# Reading a minibinder's interface with a DUF1499 protein, swap by swap

The starting design was a 63-residue minibinder of three helices, modelled against a DUF1499 domain-containing protein from Gammaproteobacteria. All structures and outcomes here are model-based predictions, and none has been checked by experiment.

Target sequence: MGHDNGKLKALSKKPNAVSTQADDEERRVRPWPFKADQTTTRAAILDAVKAYGGAEVITVEDDYVYVVFTTAKMHFHDDVEFYLDSEAQQVHFRSASRAGYSDMGLNRQRYEKLTELYTQAEV

Starting binder sequence: PREVLIRVFELYLKWGINQSDDAREEARYVFNAFIEENPEYAEEMHKIVKPMYKFAKRIRDLR

In silico complex, binder last:
Amino acid sequence: MGHDNGKLKALSKKPNAVSTQADDEERRVRPWPFKADQTTTRAAILDAVKAYGGAEVITVEDDYVYVVFTTAKMHFHDDVEFYLDSEAQQVHFRSASRAGYSDMGLNRQRYEKLTELYTQAEV
Amino acid sequence: PREVLIRVFELYLKWGINQSDDAREEARYVFNAFIEENPEYAEEMHKIVKPMYKFAKRIRDLR
Repeated sequence: MGHDNGKLKALSKKPNAVSTQADDEERRVRPWPFKADQTTTRAAILDAVKAYGGAEVITVEDDYVYVVFTTAKMHFHDDVEFYLDSEAQQVHFRSASRAGYSDMGLNRQRYEKLTELYTQAEV
Repeated sequence: PREVLIRVFELYLKWGINQSDDAREEARYVFNAFIEENPEYAEEMHKIVKPMYKFAKRIRDLR
């Protein structure tokens, strides 16, 4: 995991991921706007992840957050990354399953819920 | 492949109607196990399963 000058890792061809930087419409999601500043934005991201539940926080940097979600029953692992682009004032997102051809819609559903939690976060 | 699709649809409906997250995990397991043994079906079966997900999600998003 990680980024190269704000570019998160490209998605495989499998329907088991979403990204704000995906080239295809099916897996593309919208970036999030910043809160007041980068530090506040990062805090809101971490709060949303904590509220969603089931994540282990792996990396926290000034402009990058990496967490791993584990599903409750079968223990599937999904890698979720955030890049905070201060120049564009946008948060980029990549959520990808480690194994299997299909996530059966989970990564998009998680993005939608995290978006709701992030939007509601007022600091 | 037909039997797998029927089972996935049943599980998606259970996920949508009964709001059982366990059902989606089982669907994910069943579908991916079949594709692992039969990778030539991956694109075709995904195209069939995608509308099933959308339908079930619309049900789930109702009250």

The binder lay across the target's loop from Ala99 to Gly105 and the strands beside it. Its second helix supplied much of the contact. From that helix, Asp22 and Glu25 met the target between Thr71 and Met74, Arg28 reached target Asp78, and Asn32 hydrogen-bonded to the loop's backbone.

Binder Tyr12, Arg24, Arg28, Phe31 and Tyr53 gathered around target Met104, while binder Ile35, Ala42 and His46 lay against target Tyr101. On the binder's third helix, Lys50 and Lys57 formed salt bridges with target Glu26 and Glu112, respectively.

## p.Arg28Gly

With p.Arg28Gly, the design ranked lower than the start. The arginine had paired with target Asp78, hydrogen-bonded to Ser97 and rested against Phe76, Asp103 and Met104. With glycine, the binder could not be placed reliably. Glycine offers neither reach nor charge and also tends to weaken helices, so several causes were possible. The starting design was retained.

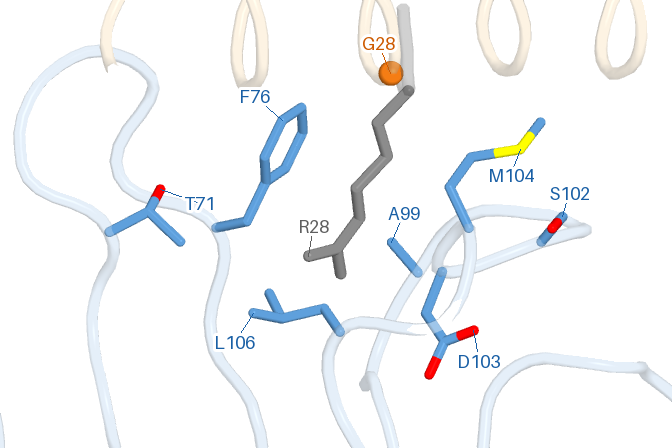
The p.Arg28Gly site near target Phe76, Asp103 and Met104, with the old side chain in gray, the new residue in orange and the target's residues in blue. Each close-up shows one of several predicted models, with close polar atoms joined by dashes; the text goes by what most predictions agree on, which may be fewer bonds.

## p.Leu62Ala

The swap p.Leu62Ala was expected to help, and it gave the best design so far. Position 62 lay at the end of the binder's third helix, where neither leucine nor alanine made lasting contact with the target. The interface therefore offered no explanation, though alanine suits helices and may have removed an exposed greasy patch.

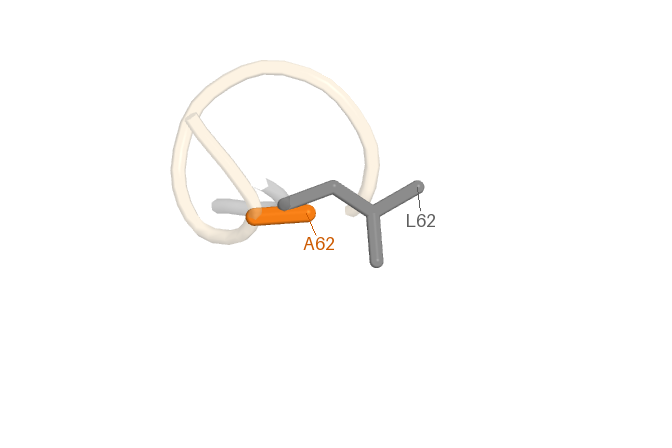
The p.Leu62Ala site, with no target residue near enough to draw.

## p.Asp22Gln/p.Arg28Leu

The pair p.Asp22Gln/p.Arg28Leu was predicted to bind far worse than the best design so far and was dropped. Binder Asp22 had rested against target Lys73, and Arg28 had linked to target Asp78 and Ser97. Both charges were now gone, and the model found no dependable binding position. This design alone could not divide the blame between the swaps.

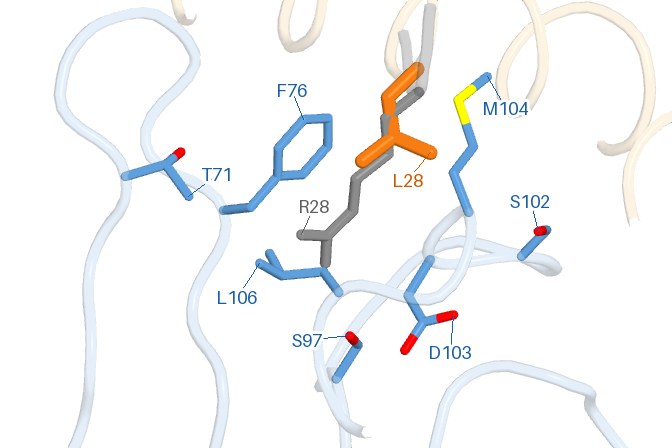
The p.Arg28Leu swap, shown with target Phe76, Ser97, Asp103 and Met104.

## p.Trp15Asn

The design carrying p.Trp15Asn ranked far lower and was set aside. Trp15, on the binder's first helix, had only grazed target Gln109, and asparagine made no consistent contact. Elsewhere, binder His46 and Lys50 gained contacts with target Glu26, but binder Tyr12 lost its packing on Met104, and binder Arg24 came away from Met104 and Leu106. The large ring may have been supporting neighbouring binder side chains.

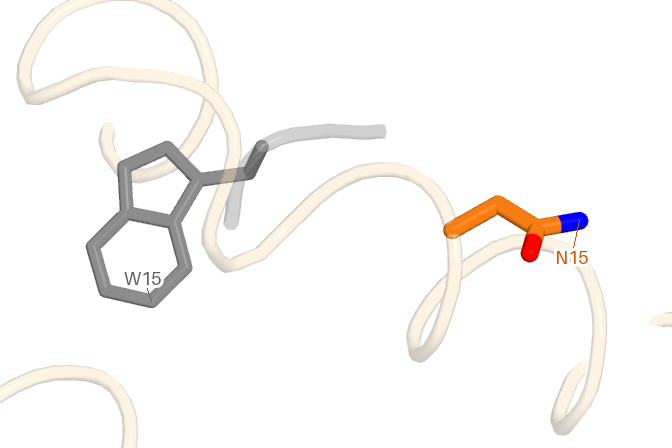
The p.Trp15Asn site, with the old binder laid onto the new pose and no target residue close enough to show.

## p.Arg28Leu

On its own, p.Arg28Leu was expected to hurt greatly, and it was discarded. The binder's placement again became uncertain, so this swap sufficed to cause a large loss without p.Asp22Gln. Leucine is hydrophobic and favors helices, but it cannot bond to target Asp78 or Ser97. Taken with the glycine result, this suggested that the site needed arginine's long reach and charged tip.

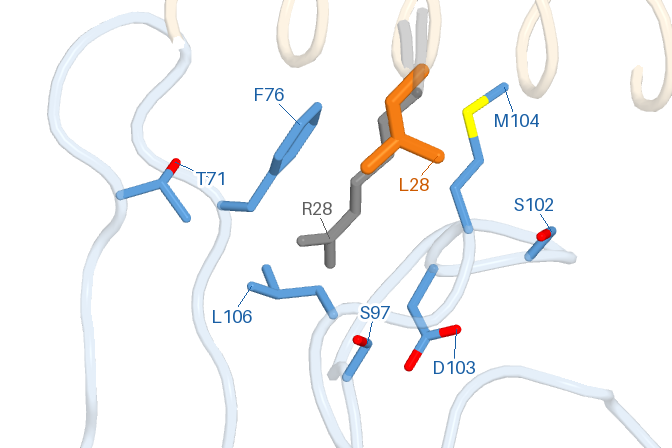
The p.Arg28Leu site among target Thr71, Phe76, Ser97 and Met104.

## p.Ala27Gln/p.Lys57Arg

Together, p.Ala27Gln/p.Lys57Arg ranked far below the best design so far, and neither was kept. At binder position 27, on the second helix, glutamine only brushed target Met104, as alanine had. At position 57, the salt bridge to target Glu112 gave way to a hydrogen bond with the Gly105 backbone and packing against Gln109. Either the lost charge pair or crowding at position 27 could have contributed.

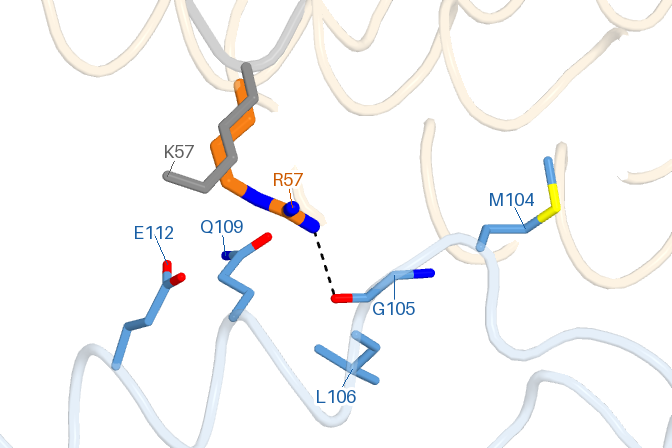
The p.Lys57Arg swap beside target Gly105, Gln109 and Glu112.

## p.Ala42Val

Predicted binding became far worse with p.Ala42Val, so alanine stayed. Valine still lay against target Tyr101, and binder Phe31 gained contact with that ring. However, binder Ile35 lost its hold on Tyr101, and the distant salt bridge from binder Lys57 to target Glu112 disappeared. Valine branches close to the backbone and fits helices less comfortably, so it may have disturbed a snug arrangement around the tyrosine.

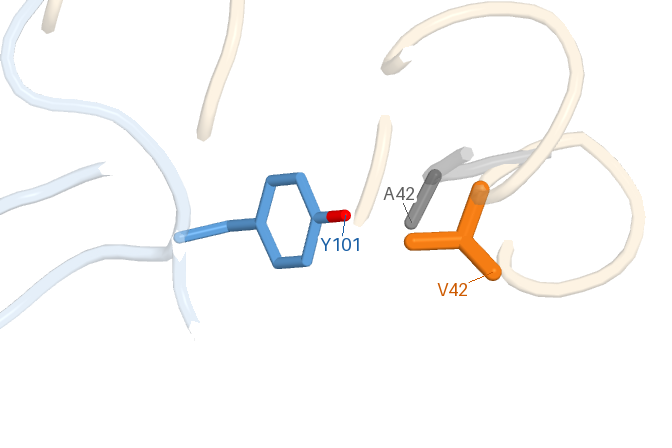
The p.Ala42Val swap next to target Tyr101.

## p.Trp15Tyr

The swap p.Trp15Tyr was expected to hurt substantially and was not carried forward. Tyrosine turned a glancing contact with target Gln109 into a hydrogen bond, and binder Tyr53 also bonded to Gln109. Binder Glu26 replaced Glu25 in packing against target Met74. As with asparagine, though, binder Arg24 lost its packing on Met104 and Leu106. Added hydrogen bonds apparently did not make up for the missing bulk and shape of tryptophan.

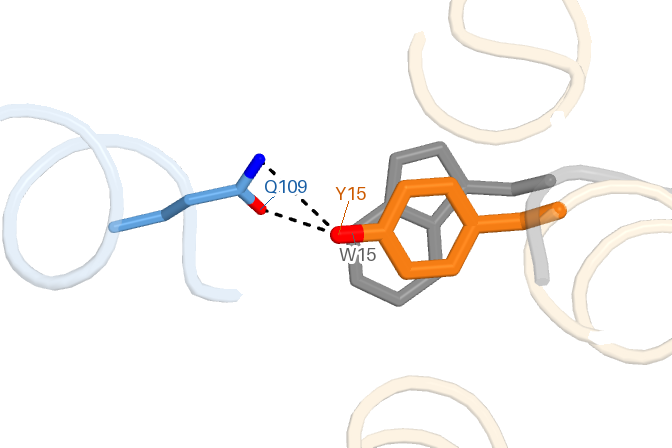
The p.Trp15Tyr swap beside target Gln109.

## p.Asp22Phe

With p.Asp22Phe, the ranking was about the same, and the best design so far kept its aspartate. Phenylalanine rested against target Lys73 as aspartate had, while binder Glu26 and Tyr29 picked up packing on target Met74. A lysine offers both a charged tip and a hydrocarbon stem, which may explain why such different neighbours fared alike.

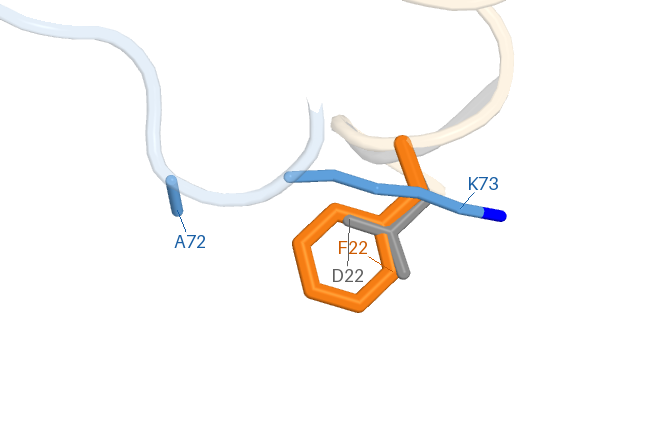
The p.Asp22Phe swap near target Ala72 and Lys73.

## p.Lys57Arg

Tried alone, p.Lys57Arg ranked lower, and lysine was retained. This time arginine preserved the salt bridge with target Glu112, so the contacts did not account for the decline. The loss was smaller than when p.Ala27Gln accompanied it, which hinted that the glutamine had added a cost in that pairing.

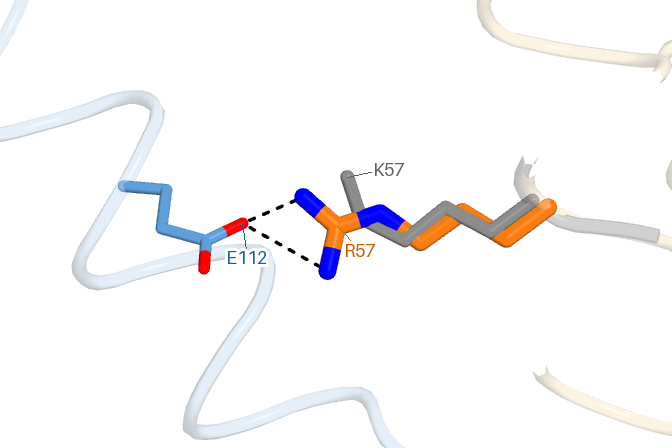
The p.Lys57Arg swap opposite target Glu112.

## p.Lys14Ile/p.Arg63Gln

The combination p.Lys14Ile/p.Arg63Gln was predicted to bind better and became the best design so far, joining p.Leu62Ala. Position 14 sat on the binder's first helix and position 63 at its tail, and neither engaged the target consistently before or after. The swaps lowered the binder's positive charge, but no contact explained the gain, and neither could be credited separately.

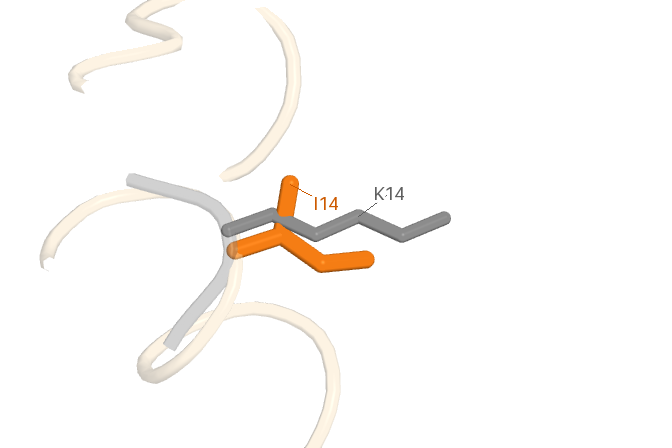
The p.Lys14Ile site, with no target residue within drawing range.

## p.Arg24Leu

The design with p.Arg24Leu ranked higher still and took over as the best design so far. Leucine gave up arginine's hydrogen bond to target Gln109 but kept the packing against Met104 and Leu106. Binder Trp15 now settled against Gln109, Tyr29 against Phe76 and Val49 against Met104. Methionine and leucine present a greasy surface, which probably suited a compact hydrophobic partner better than a long, charged one.

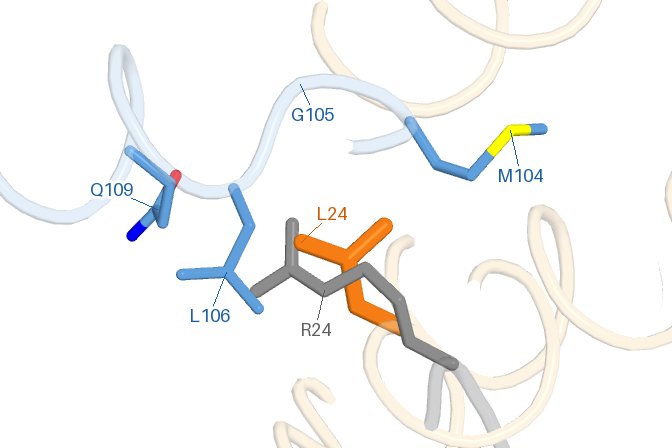
The p.Arg24Leu swap with target Met104, Leu106 and Gln109.

## p.Asn32Leu

The swap p.Asn32Leu was expected to hurt and was left out. Binder Asn32 had hydrogen-bonded to the backbone of target Tyr101 and Ser102. Leucine kept the contact with Gly100 and added one with Phe76, but could not form those bonds, and binder Ile35 slipped off Tyr101.

Binder Asp21 and Leu24 gained contacts with target Gln109, and binder Asp22 formed a salt bridge with Lys73. These apparently did not compensate for leaving the loop's backbone without its polar partner.

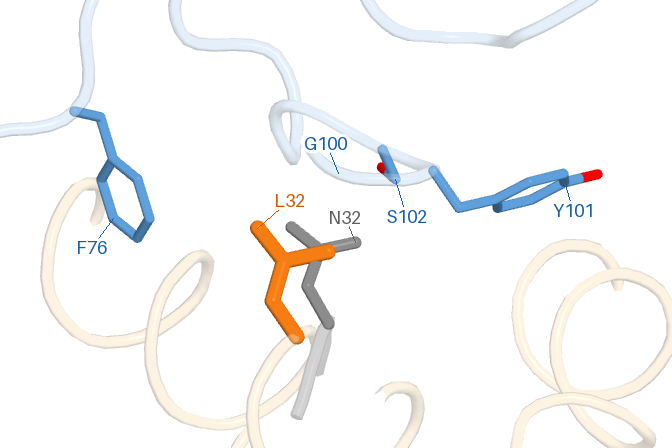
The p.Asn32Leu swap beside target Phe76, Gly100, Tyr101 and Ser102.

## p.Trp15Thr

With p.Trp15Thr, the design was predicted to bind far worse, so tryptophan remained. Threonine lost the packing against target Gln109, and binder Leu24 lost contact with Met104. Binder Val8 reached Met104, and binder Asp21 hydrogen-bonded to target Tyr52 and Gln109, without rescuing the design. Every replacement of Trp15 had parted binder residue 24 from Met104, supporting the inference that the tryptophan organized this corner of the interface.

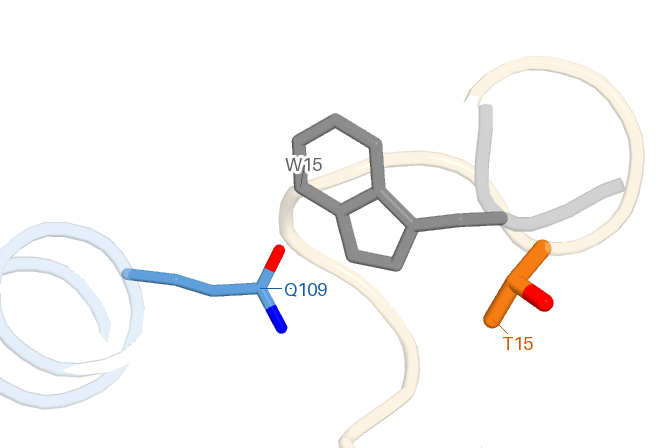
The p.Trp15Thr swap near target Gln109.

## p.Glu43Arg

The charge reversal p.Glu43Arg left the ranking essentially unchanged and was not adopted. On the binder's third helix, both glutamate and arginine merely skimmed target Tyr101. A hydrogen bond appeared elsewhere, between binder Asp21 and target Gln109, with no evident benefit. Position 43 seemed too peripheral for its charge to matter much.

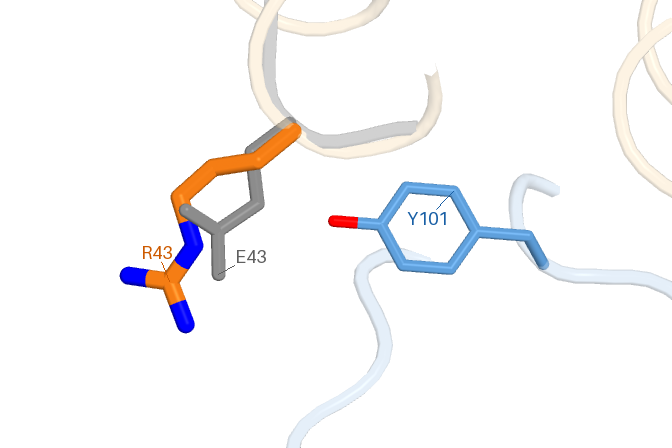
The p.Glu43Arg swap near target Tyr101.

## p.Ala27Trp/p.Phe31Tyr

The pair p.Ala27Trp/p.Phe31Tyr ranked far lower than the best design so far and was dropped. Tryptophan packed against target Met104, which alanine had scarcely reached, and tyrosine kept phenylalanine's contacts with Ser102 and Met104. Binder Glu26 gained a salt bridge with target Lys73, and binder Arg28 a hydrogen bond to the Ser102 backbone.

However, binder Tyr12 lost both its packing and its backbone hydrogen bond with Met104, and binder Trp15 left Gln109. The added bulk may have pushed the first helix away, although neither swap was tried alone.

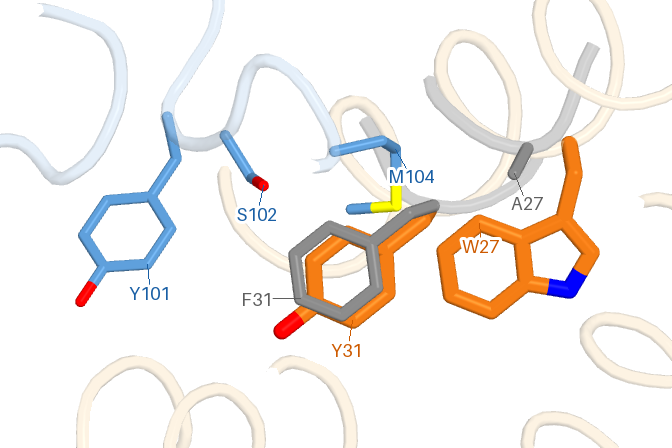
The p.Ala27Trp/p.Phe31Tyr swaps with target Tyr101, Ser102 and Met104.

## The resulting binder

The best design overall carried p.Lys14Ile/p.Arg24Leu/p.Leu62Ala/p.Arg63Gln. It ranked far higher than the start, and its interface was predicted with confidence, although binder Asp61 sat close to the like-charged target Glu112.

Final binder sequence: PREVLIRVFELYLIWGINQSDDALEEARYVFNAFIEENPEYAEEMHKIVKPMYKFAKRIRDAQ

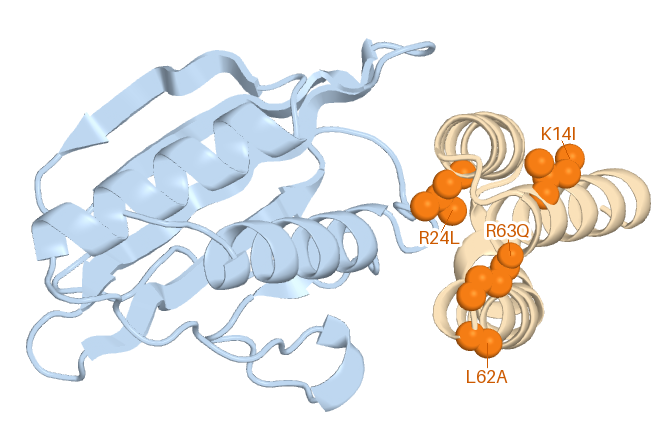
The whole final complex, with the target in pale blue, the binder in pale orange and the side chains that differ from the start as orange spheres.

## What this target wants from a binder

The predictions favored a hydrophobic surround for target Met104, built from binder Tyr12, Leu24, Phe31 and Val49, with tryptophan close by at position 15. They also favored specific polar partners: binder Arg28 for target Asp78 and Ser97, Asn32 for the loop backbone, and lysine over arginine at position 57, facing Glu112. Around target Tyr101, they preferred a small alanine at binder position 42, alongside Ile35 and His46. Binder Glu25 and Lys50 also held polar contacts with the target, but were never varied.

The predictions argued against shrinking Trp15, branching position 42, or replacing Arg28 or Asn32 with side chains unable to hydrogen-bond. Enlarging Ala27 looked risky too, though it was only tried alongside other swaps. Binder positions 22 and 43 appeared tolerant. Overall, the predictions favored preserving the fit around target Met104 and Tyr101, since new contacts did not pay off when that packing was lost.